Interviewer: What is the target?

Designer: Bacterial peptide deformylase, the enzyme that removes the formyl group from newly made proteins.

Interviewer: And the site?

Designer: A surface of loops, helices and short strands, which a 79-residue minibinder meets with its first and fourth helices and its tail. The structures and outcomes discussed here are a model's predictions, plausible but never measured.

Interviewer: The target sequence is: MDIRVIPDKMLRAKAQKVKSFTEEDRRIVEDMFRLMKENEVEGVGLAAPQVGISKRFVVIDLDEFHEVLINPRWEPLGKEKEEDIEGCLSVPGVYGPVERFKKIKVSFTNLYGEKITLKLDGMLSRVVQHEVDHLDGVLFIDKITDWDRIEVMPLALHYPGVVELLKEHDR

The starting binder, our first baseline, is: RRFRWRELFDIFQDDDLFEEFVKEMREELEEVEDEEIYEKAKEALEKMIEKYKENKGDLVEVFKLADRFYAEVFGIRYL

In silico complex, binder last:
């Protein structure tokens, strides 16, 4: 199982709602957590479409928060937004500024079938919004506020799809 | 950050530009205060330099090690 990189069409598809979370899906989740940890630059979130699975679940491993979010939905708590630098395992070596809601309420089903609702802020709020976008075929590059403020690391040069992205926004 | 992304192609094709790039990475490394982060970043940098000298035709490992260096130094993680 490999992480898909732009311009892979799976990254732009709308993922299907999970009706039942199977033993195969549990093994996929384990592999997803492993892929994040084994990457040269650590990932803290990964959505199933990024590993070629068109289902609405994501994994997050940020500090003390270690969860599988099945059929996640979120809504903002207030109007306050915050800009910060984001990167994505599917767009290697590119980082750019993205605005997200500072505080959200997220609802999801966990691995045990329990319905969970949480109020999140800060980095965790940002990660949830980023990962849920993947389920709708939206990448952080769609939301970069200022392409003149992106940062490009050498690994980007290895990926033709990333190089083409950079050419499209090069002035 | 110091170079536009197009300049990165040139850096890994020219030993003098690569040495300037390494010099800048060393300057960044010396500003790291956390010893564990410093040692991890230093290890990535030294391996990157070694790989560059060994295999100039296959730069993917060099690029991965450069990314790891910056991840350690700047606390970068993918969302």
């Amino acid at each position: 199982m490999d992480i898909r990189v732009i311009p892979d069409k799976m990254l732009r598809a709308k993922a299907q709602k999970v009706k039942s979370f199977t033993e195969e899906d549990r093994r996929i989740v384990e592999d997803m957590f492993r892929l994040m940890k084994e990457n040269e630059v650590e990932g803290v979130g990964l959505a199933a479409p990024q590993v070629g699975i068109s289902k609405r679940f994501v994994v997050i491993d940020l500090d003390e928060f270690h969860e599988v979010l099945i059929n996640p939905r979120w809504e903002p708590l207030g109007k306050e937004k915050e800009e910060d630098i984001e990167g994505c395992l599917s767009v290697p070596g590119v980082y750019g500024p993205v605005e997200r809601f500072k505080k959200i309420k997220v609802s999801f089903t966990n691995l045990y079938g329990e319905k969970i609702t949480l109020k999140l802020d800060g980095m965790l709020s940002r990660v949830v919004q980023h990962e849920v976008d993947h389920l709708d075929g939206v990448l952080f590059i769609d939301k970069i506020t200022d392409w003149d403020r992106i940062e490009v690391m050498p690994l980007a040069l290895h990926y033709p799809g990333v190089v083409e992205l950079l050419k499209e926004h090069d002035r | 950050r110091r170079f536009r992304w197009r300049e990165l192609f040139d850096i890994f094709q020219d030993d003098d530009l690569f040495e300037e790039f390494v010099k800048e990475m060393r300057e960044e490394l010396e500003e790291v205060e956390d010893e564990e982060i410093y040692e991890k970043a230093k290890e990535a940098l030294e391996k990157m330099i070694e790989k560059y000298k060994e295999n100039k035709g296959d730069l993917v490992e060099v690029f991965k090690l450069a990314d790891r260096f910056y991840a350690e130094v700047f606390g970068i993680r993918y969302l």

Take Trp5→Arg/Phe9→Glu/Asp16→Glu/Phe63→Glu in the binder. Trp5 lies against the target's Val152, Leu166, Lys167 and Asp170, Phe9 against Leu157 and Val163, and Phe63 against Pro154, Leu155 and Leu157. Asp16 has no steady contact. Is this favourable for binding?

Designer: Unfavourable, by prediction, so the baseline stays. Arg5 sits near the target's like-charged Lys167, Glu9 loses Val163, Glu63 loses Leu157, and Glu16 remains uninvolved. Putting charges on a largely hydrophobic surface probably hurts, though no single mutation can be blamed.

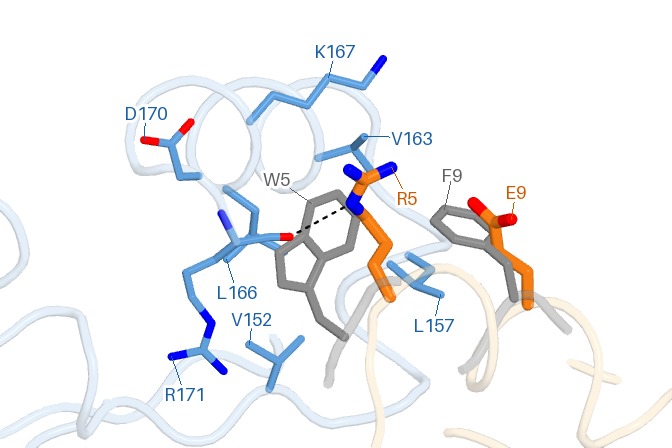
Trp5→Arg/Phe9→Glu near the target's Leu157, Val163 and Lys167, with old side chains gray, new ones orange and target residues blue. Each close-up shows one of several predicted models, with close polar atoms joined by dashes; the text counts only contacts that most of the models share.

Interviewer: Val60, on the binder's fourth helix, touches the target's His158. Is the Val60→Ile variant tighter or looser?

Designer: Neither; predicted affinity about matches the baseline, which we keep. Isoleucine touches the same histidine, and its extra carbon finds no new partner.

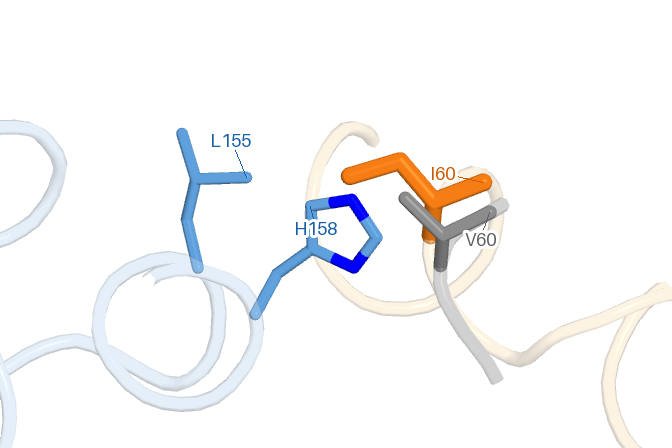
Val60→Ile beside the target's Leu155 and His158.

Interviewer: How is binding affected by Trp5→Ile/Phe12→Ala/Ala71→Gly? Besides Trp5's contacts, binder Phe12 rests on the target's Pro154, and Ala71 on Val41.

Designer: Very negatively, in the model, and the variant is dropped. Ile5 meets the target's Val163, Leu166 and Arg171, but Ala12 only grazes Leu157, and Gly71 hardly reaches Val41. Shrinking three side chains likely costs buried surface, and glycine may also weaken the helix.

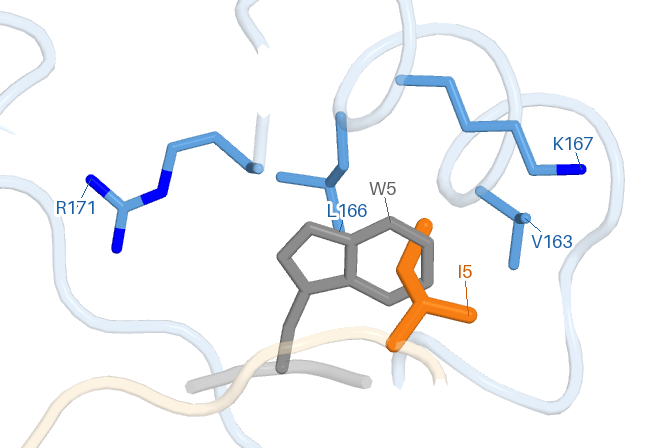
Trp5→Ile, with the old binder laid onto the new pose, near the target's Val163, Leu166, Lys167 and Arg171.

Interviewer: Ile76, in the binder's tail, leans on the target's Tyr95. Tell me what Ile76→Trp does to affinity.

Designer: It leaves predicted affinity essentially unchanged, so isoleucine stays. Tryptophan adds the target's Ile85, Glu151 and Met153. There is evidently room for a large ring, but more contact brings no clear gain.

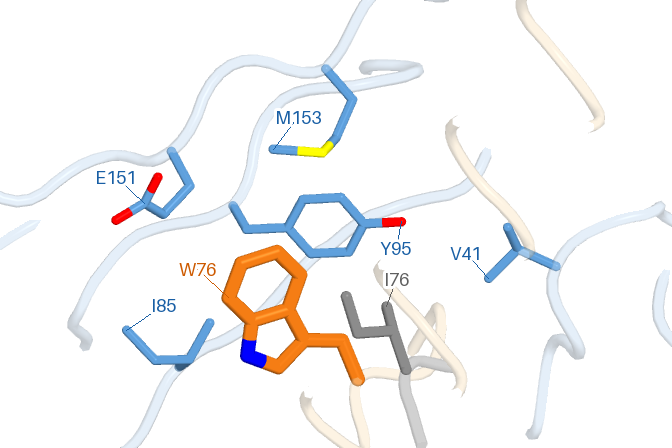
Ile76→Trp among the target's Ile85, Tyr95, Glu151 and Met153.

Interviewer: Is Arg6→Glu/Leu8→Ile/Phe63→Lys/Tyr78→Leu favourable? Binder Arg6 pairs with the target's Asp170, Leu8 covers Val152 through Pro154 plus Leu157, and Phe63 sits on that patch too. Tyr78 nestles among Val41, Gly87, Cys88, Leu89 and Tyr95, hydrogen-bonding to Tyr95 and the Gly93 backbone.

Designer: It is predicted to be unfavourable and isn't kept. Glu6 loses the salt bridge, Ile8 loses Val152 and Met153, and Lys63 loses Leu157. Leu78 occupies the same pocket without those two hydrogen bonds. Any of these losses could contribute.

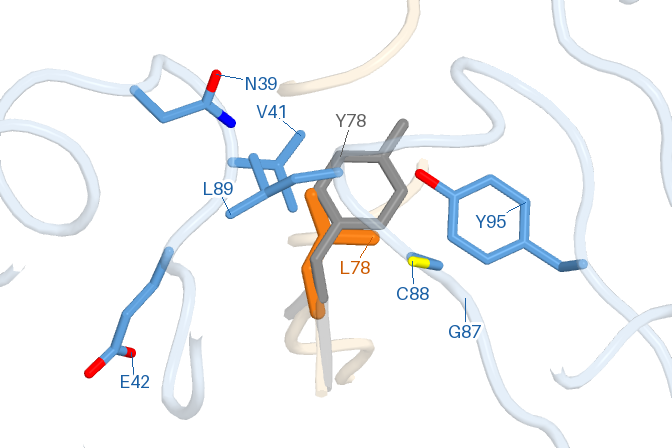
Tyr78→Leu among the target's Val41, Gly87, Cys88, Leu89 and Tyr95.

Interviewer: Phe63→Leu/Arg77→His/Tyr78→Met changes the same two aromatics, plus binder Arg77, which touches the target's Glu42 and Val44 and forms a salt bridge with its Asp63. Tighter or looser?

Designer: Much looser, as computed, so the baseline stands. Leu63 misses the target's Leu157, and His77 trades its partners for Met123. Met78 keeps the pocket but hydrogen-bonds only to Val44, while the binder's Leu79 loses its backbone bond to Gly45. Both helix and tail seem less well seated.

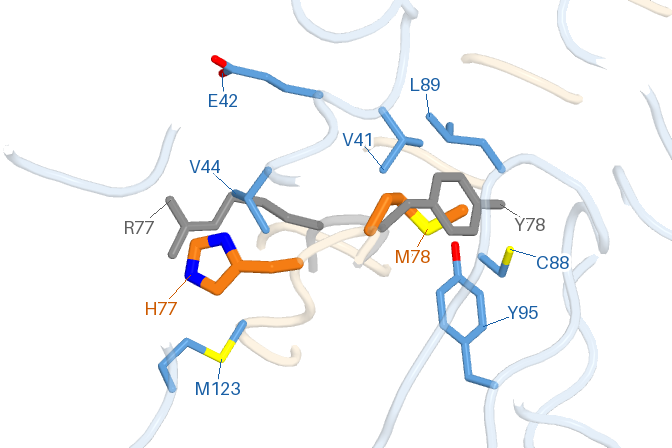
Arg77→His/Tyr78→Met near the target's Val41, Val44, Leu89, Tyr95 and Met123.

Interviewer: How does Val60→Glu/Ala71→His/Arg77→Met affect binding? Val60 touches the target's His158, Ala71 touches Val41, and Arg77 has that salt bridge.

Designer: It doesn't, really, in the prediction, and we keep the baseline. Glu60 hydrogen-bonds to His158 and His71 adds Glu42, while Met77 only brushes the target. Either the salt bridge matters little or the gains offset its loss.

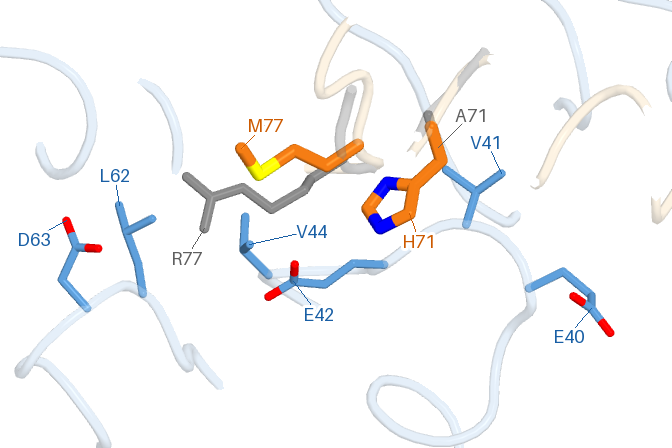
Ala71→His/Arg77→Met near the target's Val41, Glu42, Val44 and Asp63.

Interviewer: What does Phe63→Ile alone do to affinity? The ring spans the target's Pro154, Leu155 and Leu157.

Designer: It lowers predicted affinity sharply, so phenylalanine stays. Ile63 misses Leu157, as glutamate, lysine and leucine do, and the binder's Phe9 loses that contact too. Hydrophobicity alone seems insufficient; this patch probably suits a broad, flat ring.

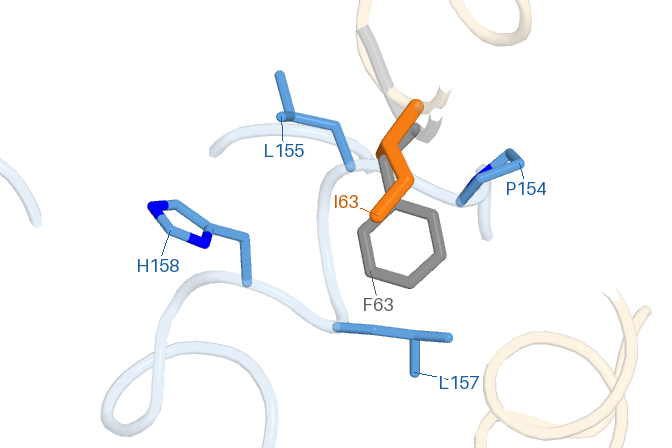
Phe63→Ile beside the target's Pro154, Leu155, Leu157 and His158.

Interviewer: Is Leu8→Tyr/Ile76→Leu/Arg77→Pro favourable? Leu8 lies along the target's Val152 through Pro154 and Leu157, Ile76 touches Tyr95, and Arg77 pairs with Asp63.

Designer: Favourable, the model says, and it becomes the baseline. Tyr8 keeps those contacts and hydrogen-bonds to the Val152 backbone. Leu76 adds Ile85 and bonds to Tyr95 through its own backbone. Pro77 makes only glancing contact but may stiffen the tail. The credit can't be divided, though the salt bridge is evidently dispensable.

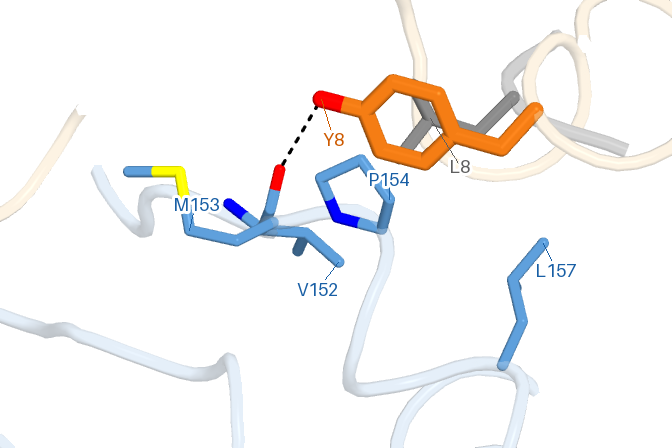
Leu8→Tyr against the target's Val152, Met153, Pro154 and Leu157.

Interviewer: Binder Tyr70, on the fourth helix, rests on the target's Met153. Is Tyr70→Leu tighter or looser?

Designer: Tighter, by prediction, and it is carried forward. Leucine meets the same methionine, so the contacts don't explain the gain. Perhaps a smaller, helix-friendly side chain fits more comfortably.

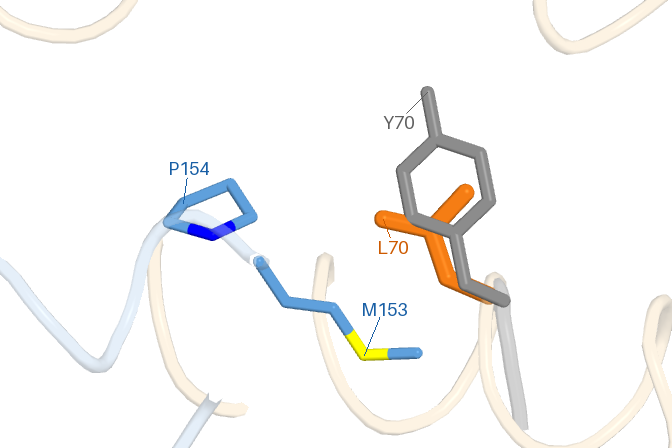
Tyr70→Leu beside the target's Met153 and Pro154.

Interviewer: How is binding affected by Arg4→Thr/Phe63→Tyr/Phe74→Arg/Leu79→Ile? Binder Arg4 and Phe74 have no steady partners, and Phe63 now touches just the target's Pro154 and Leu155. Leu79 meets Glu86, Met123, Arg126, Val127 and His130, with a backbone bond to Gly87.

Designer: Positively, as modelled, giving a new baseline. Thr4 touches the target's Arg171, Tyr63 regains Leu157, and Arg74 forms a salt bridge with Glu151. Ile79 exchanges Met123 for Val44 and keeps the backbone bond. The ring's reach and the new charge pair may both help, but neither is isolated.

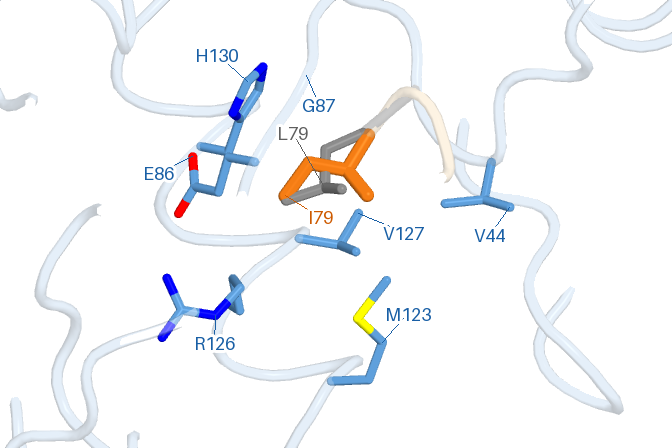
Leu79→Ile among the target's Val44, Glu86, Gly87, Arg126, Val127 and His130.

Interviewer: Tell me what Phe3→Tyr/Lys56→Arg/Asp67→Thr does to affinity. Binder Phe3 grazes the target's Val152, and Lys56 has no steady contact. Asp67 touches Met153 and Leu155 and hydrogen-bonds to the Leu155 backbone.

Designer: Predicted affinity stays about level, so nothing is adopted. Tyr3 and Arg56 remain peripheral, and Thr67 preserves aspartate's contacts, hydrogen bond included.

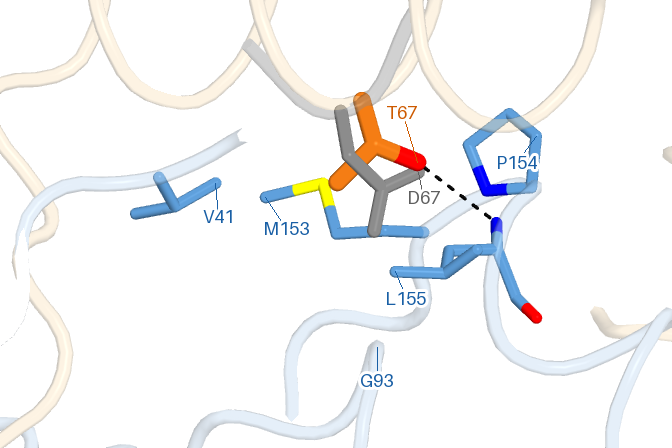
Asp67→Thr near the target's Met153, Pro154 and Leu155.

Interviewer: Is Phe3→Tyr/Val60→Leu/Asp67→Thr favourable? It repeats two of those mutations and enlarges Val60, next to the target's His158.

Designer: It looks neutral in the model, and the baseline holds. Tyr3 and Thr67 behave as before, and Leu60 still touches only His158. Position 60 appears tolerant.

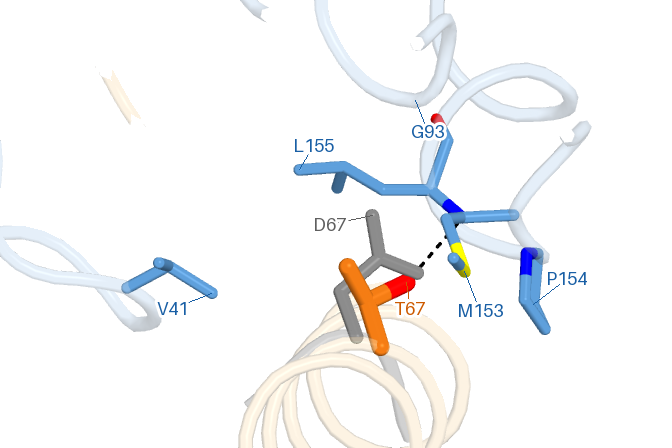
Asp67→Thr with the target's Val41, Gly93, Met153 and Leu155.

Interviewer: And Asp67→Thr by itself, where aspartate bonds to the target's Leu155 backbone: tighter or looser?

Designer: Neither; computed affinity is about the same, so aspartate stays. Threonine keeps the bond, suggesting the negative charge is unnecessary. Nearby, binder Leu70 gains the target's Pro154, while Arg68 swaps its salt bridge with Glu40 for a hydrogen bond to that residue's backbone.

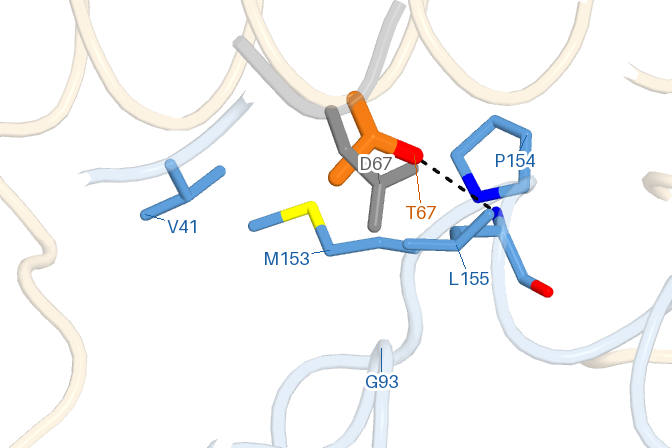
Asp67→Thr alongside the target's Met153, Pro154 and Leu155.

Interviewer: How does Thr4→Trp/Ala71→Leu/Leu76→Tyr/Tyr78→Val affect binding? Thr4 touches the target's Arg171, Ala71 touches Val41, and Leu76 meets Ile85, Tyr95 and Met153. Tyr78 fills its pocket and bonds to Gly93.

Designer: Hardly at all, by prediction, and it isn't kept. Trp4 only skims the target's Asp170. Leu71 adds Tyr95 and Met153, and Tyr76 hydrogen-bonds to Glu151. Val78 loses the Gly93 bond but keeps most of the pocket and the backbone bond to Val44. Tyrosine is therefore not indispensable at 78, although larger neighbours may be compensating.

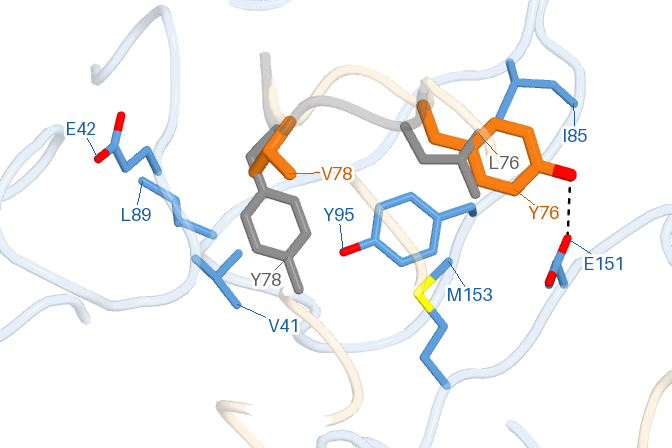
Leu76→Tyr/Tyr78→Val near the target's Val41, Ile85, Leu89, Tyr95 and Glu151.

Interviewer: Binder Phe9 now touches only the target's Leu157. What does Phe9→Glu do to affinity?

Designer: It leaves predicted affinity roughly unchanged, and phenylalanine stays. Glutamate scarcely reaches Leu157, but binder Trp5, Tyr8 and Tyr63 already cover it. That hints that other mutations drive the first variant's decline, though the baseline differs.

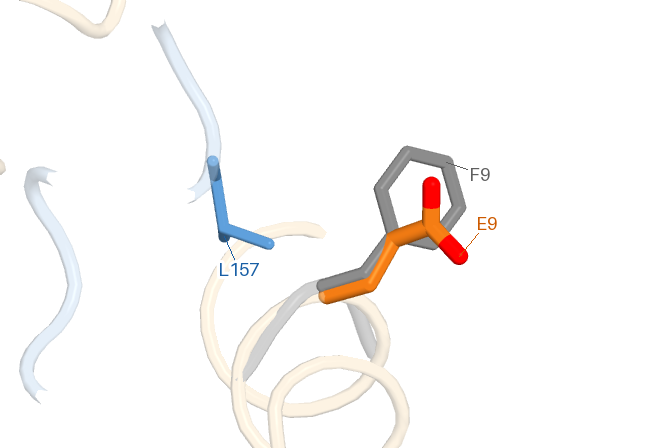
Phe9→Glu beside the target's Leu157.

Interviewer: Ala66, on the binder's fourth helix, sits against the target's Pro154. Is Ala66→Phe favourable?

Designer: It is predicted to be strongly unfavourable and is dropped. Phenylalanine still touches only Pro154, while binder Lys64 loses the target's Leu155 and Leu76 loses Ile85. The ring probably crowds a tight spot and shifts the helix.

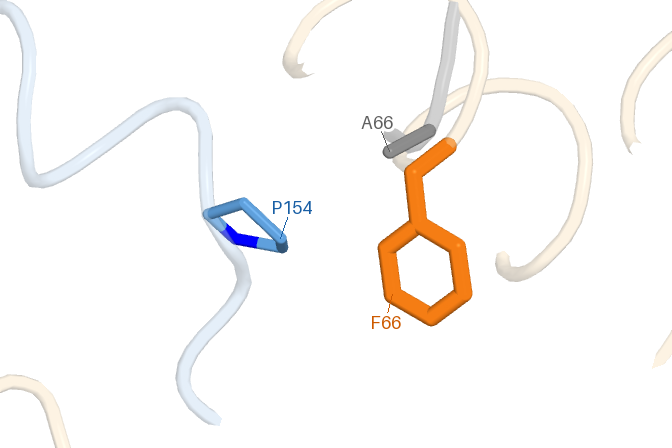
Ala66→Phe against the target's Pro154.

Interviewer: Which design is best overall?

Designer: The one carrying Arg4→Thr/Leu8→Tyr/Phe63→Tyr/Tyr70→Leu/Phe74→Arg/Ile76→Leu/Arg77→Pro/Leu79→Ile. It is predicted to bind far better than the start, with a confidently modelled interface.

Its sequence is: RRFTWREYFDIFQDDDLFEEFVKEMREELEEVEDEEIYEKAKEALEKMIEKYKENKGDLVEVYKLADRFLAEVRGLPYI

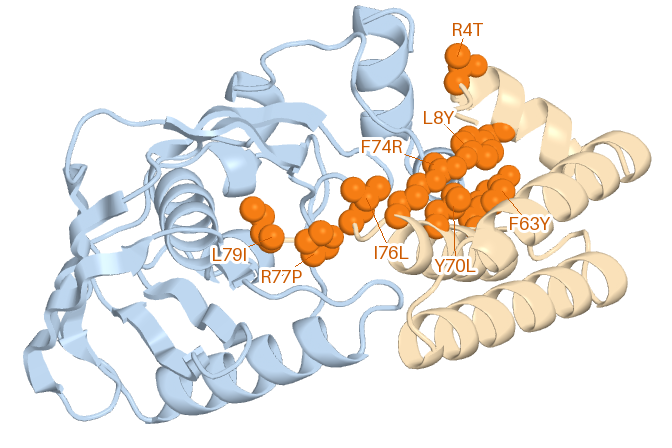
The final complex, with the target pale blue, the binder pale orange and side chains that differ from the start as orange spheres.

Interviewer: So what does this target want from a binder?

Designer: The predictions favour close, hydrophobic coverage of the target's Val152 through Leu157. The clearest preferences are an aromatic ring at binder position 63, a small residue at 66, and leucine over tyrosine at 70. Trp5, Tyr8 and Phe12 extend that coverage, though none is tested alone.

In the tail, the best model has Leu76 against the target's Ile85 and Tyr95, and hydrophobic side chains at 78 and 79, with backbone bonds to Val44 and Gly87. Binder Arg74, opposite Glu151, and Pro77 both come from improved combinations. Positions 9 and 60 look forgiving, and 67 accepts either aspartate or threonine.

The predictions argue against losing the ring at 63, adding bulk at 66, or shrinking several hydrophobic contacts at once.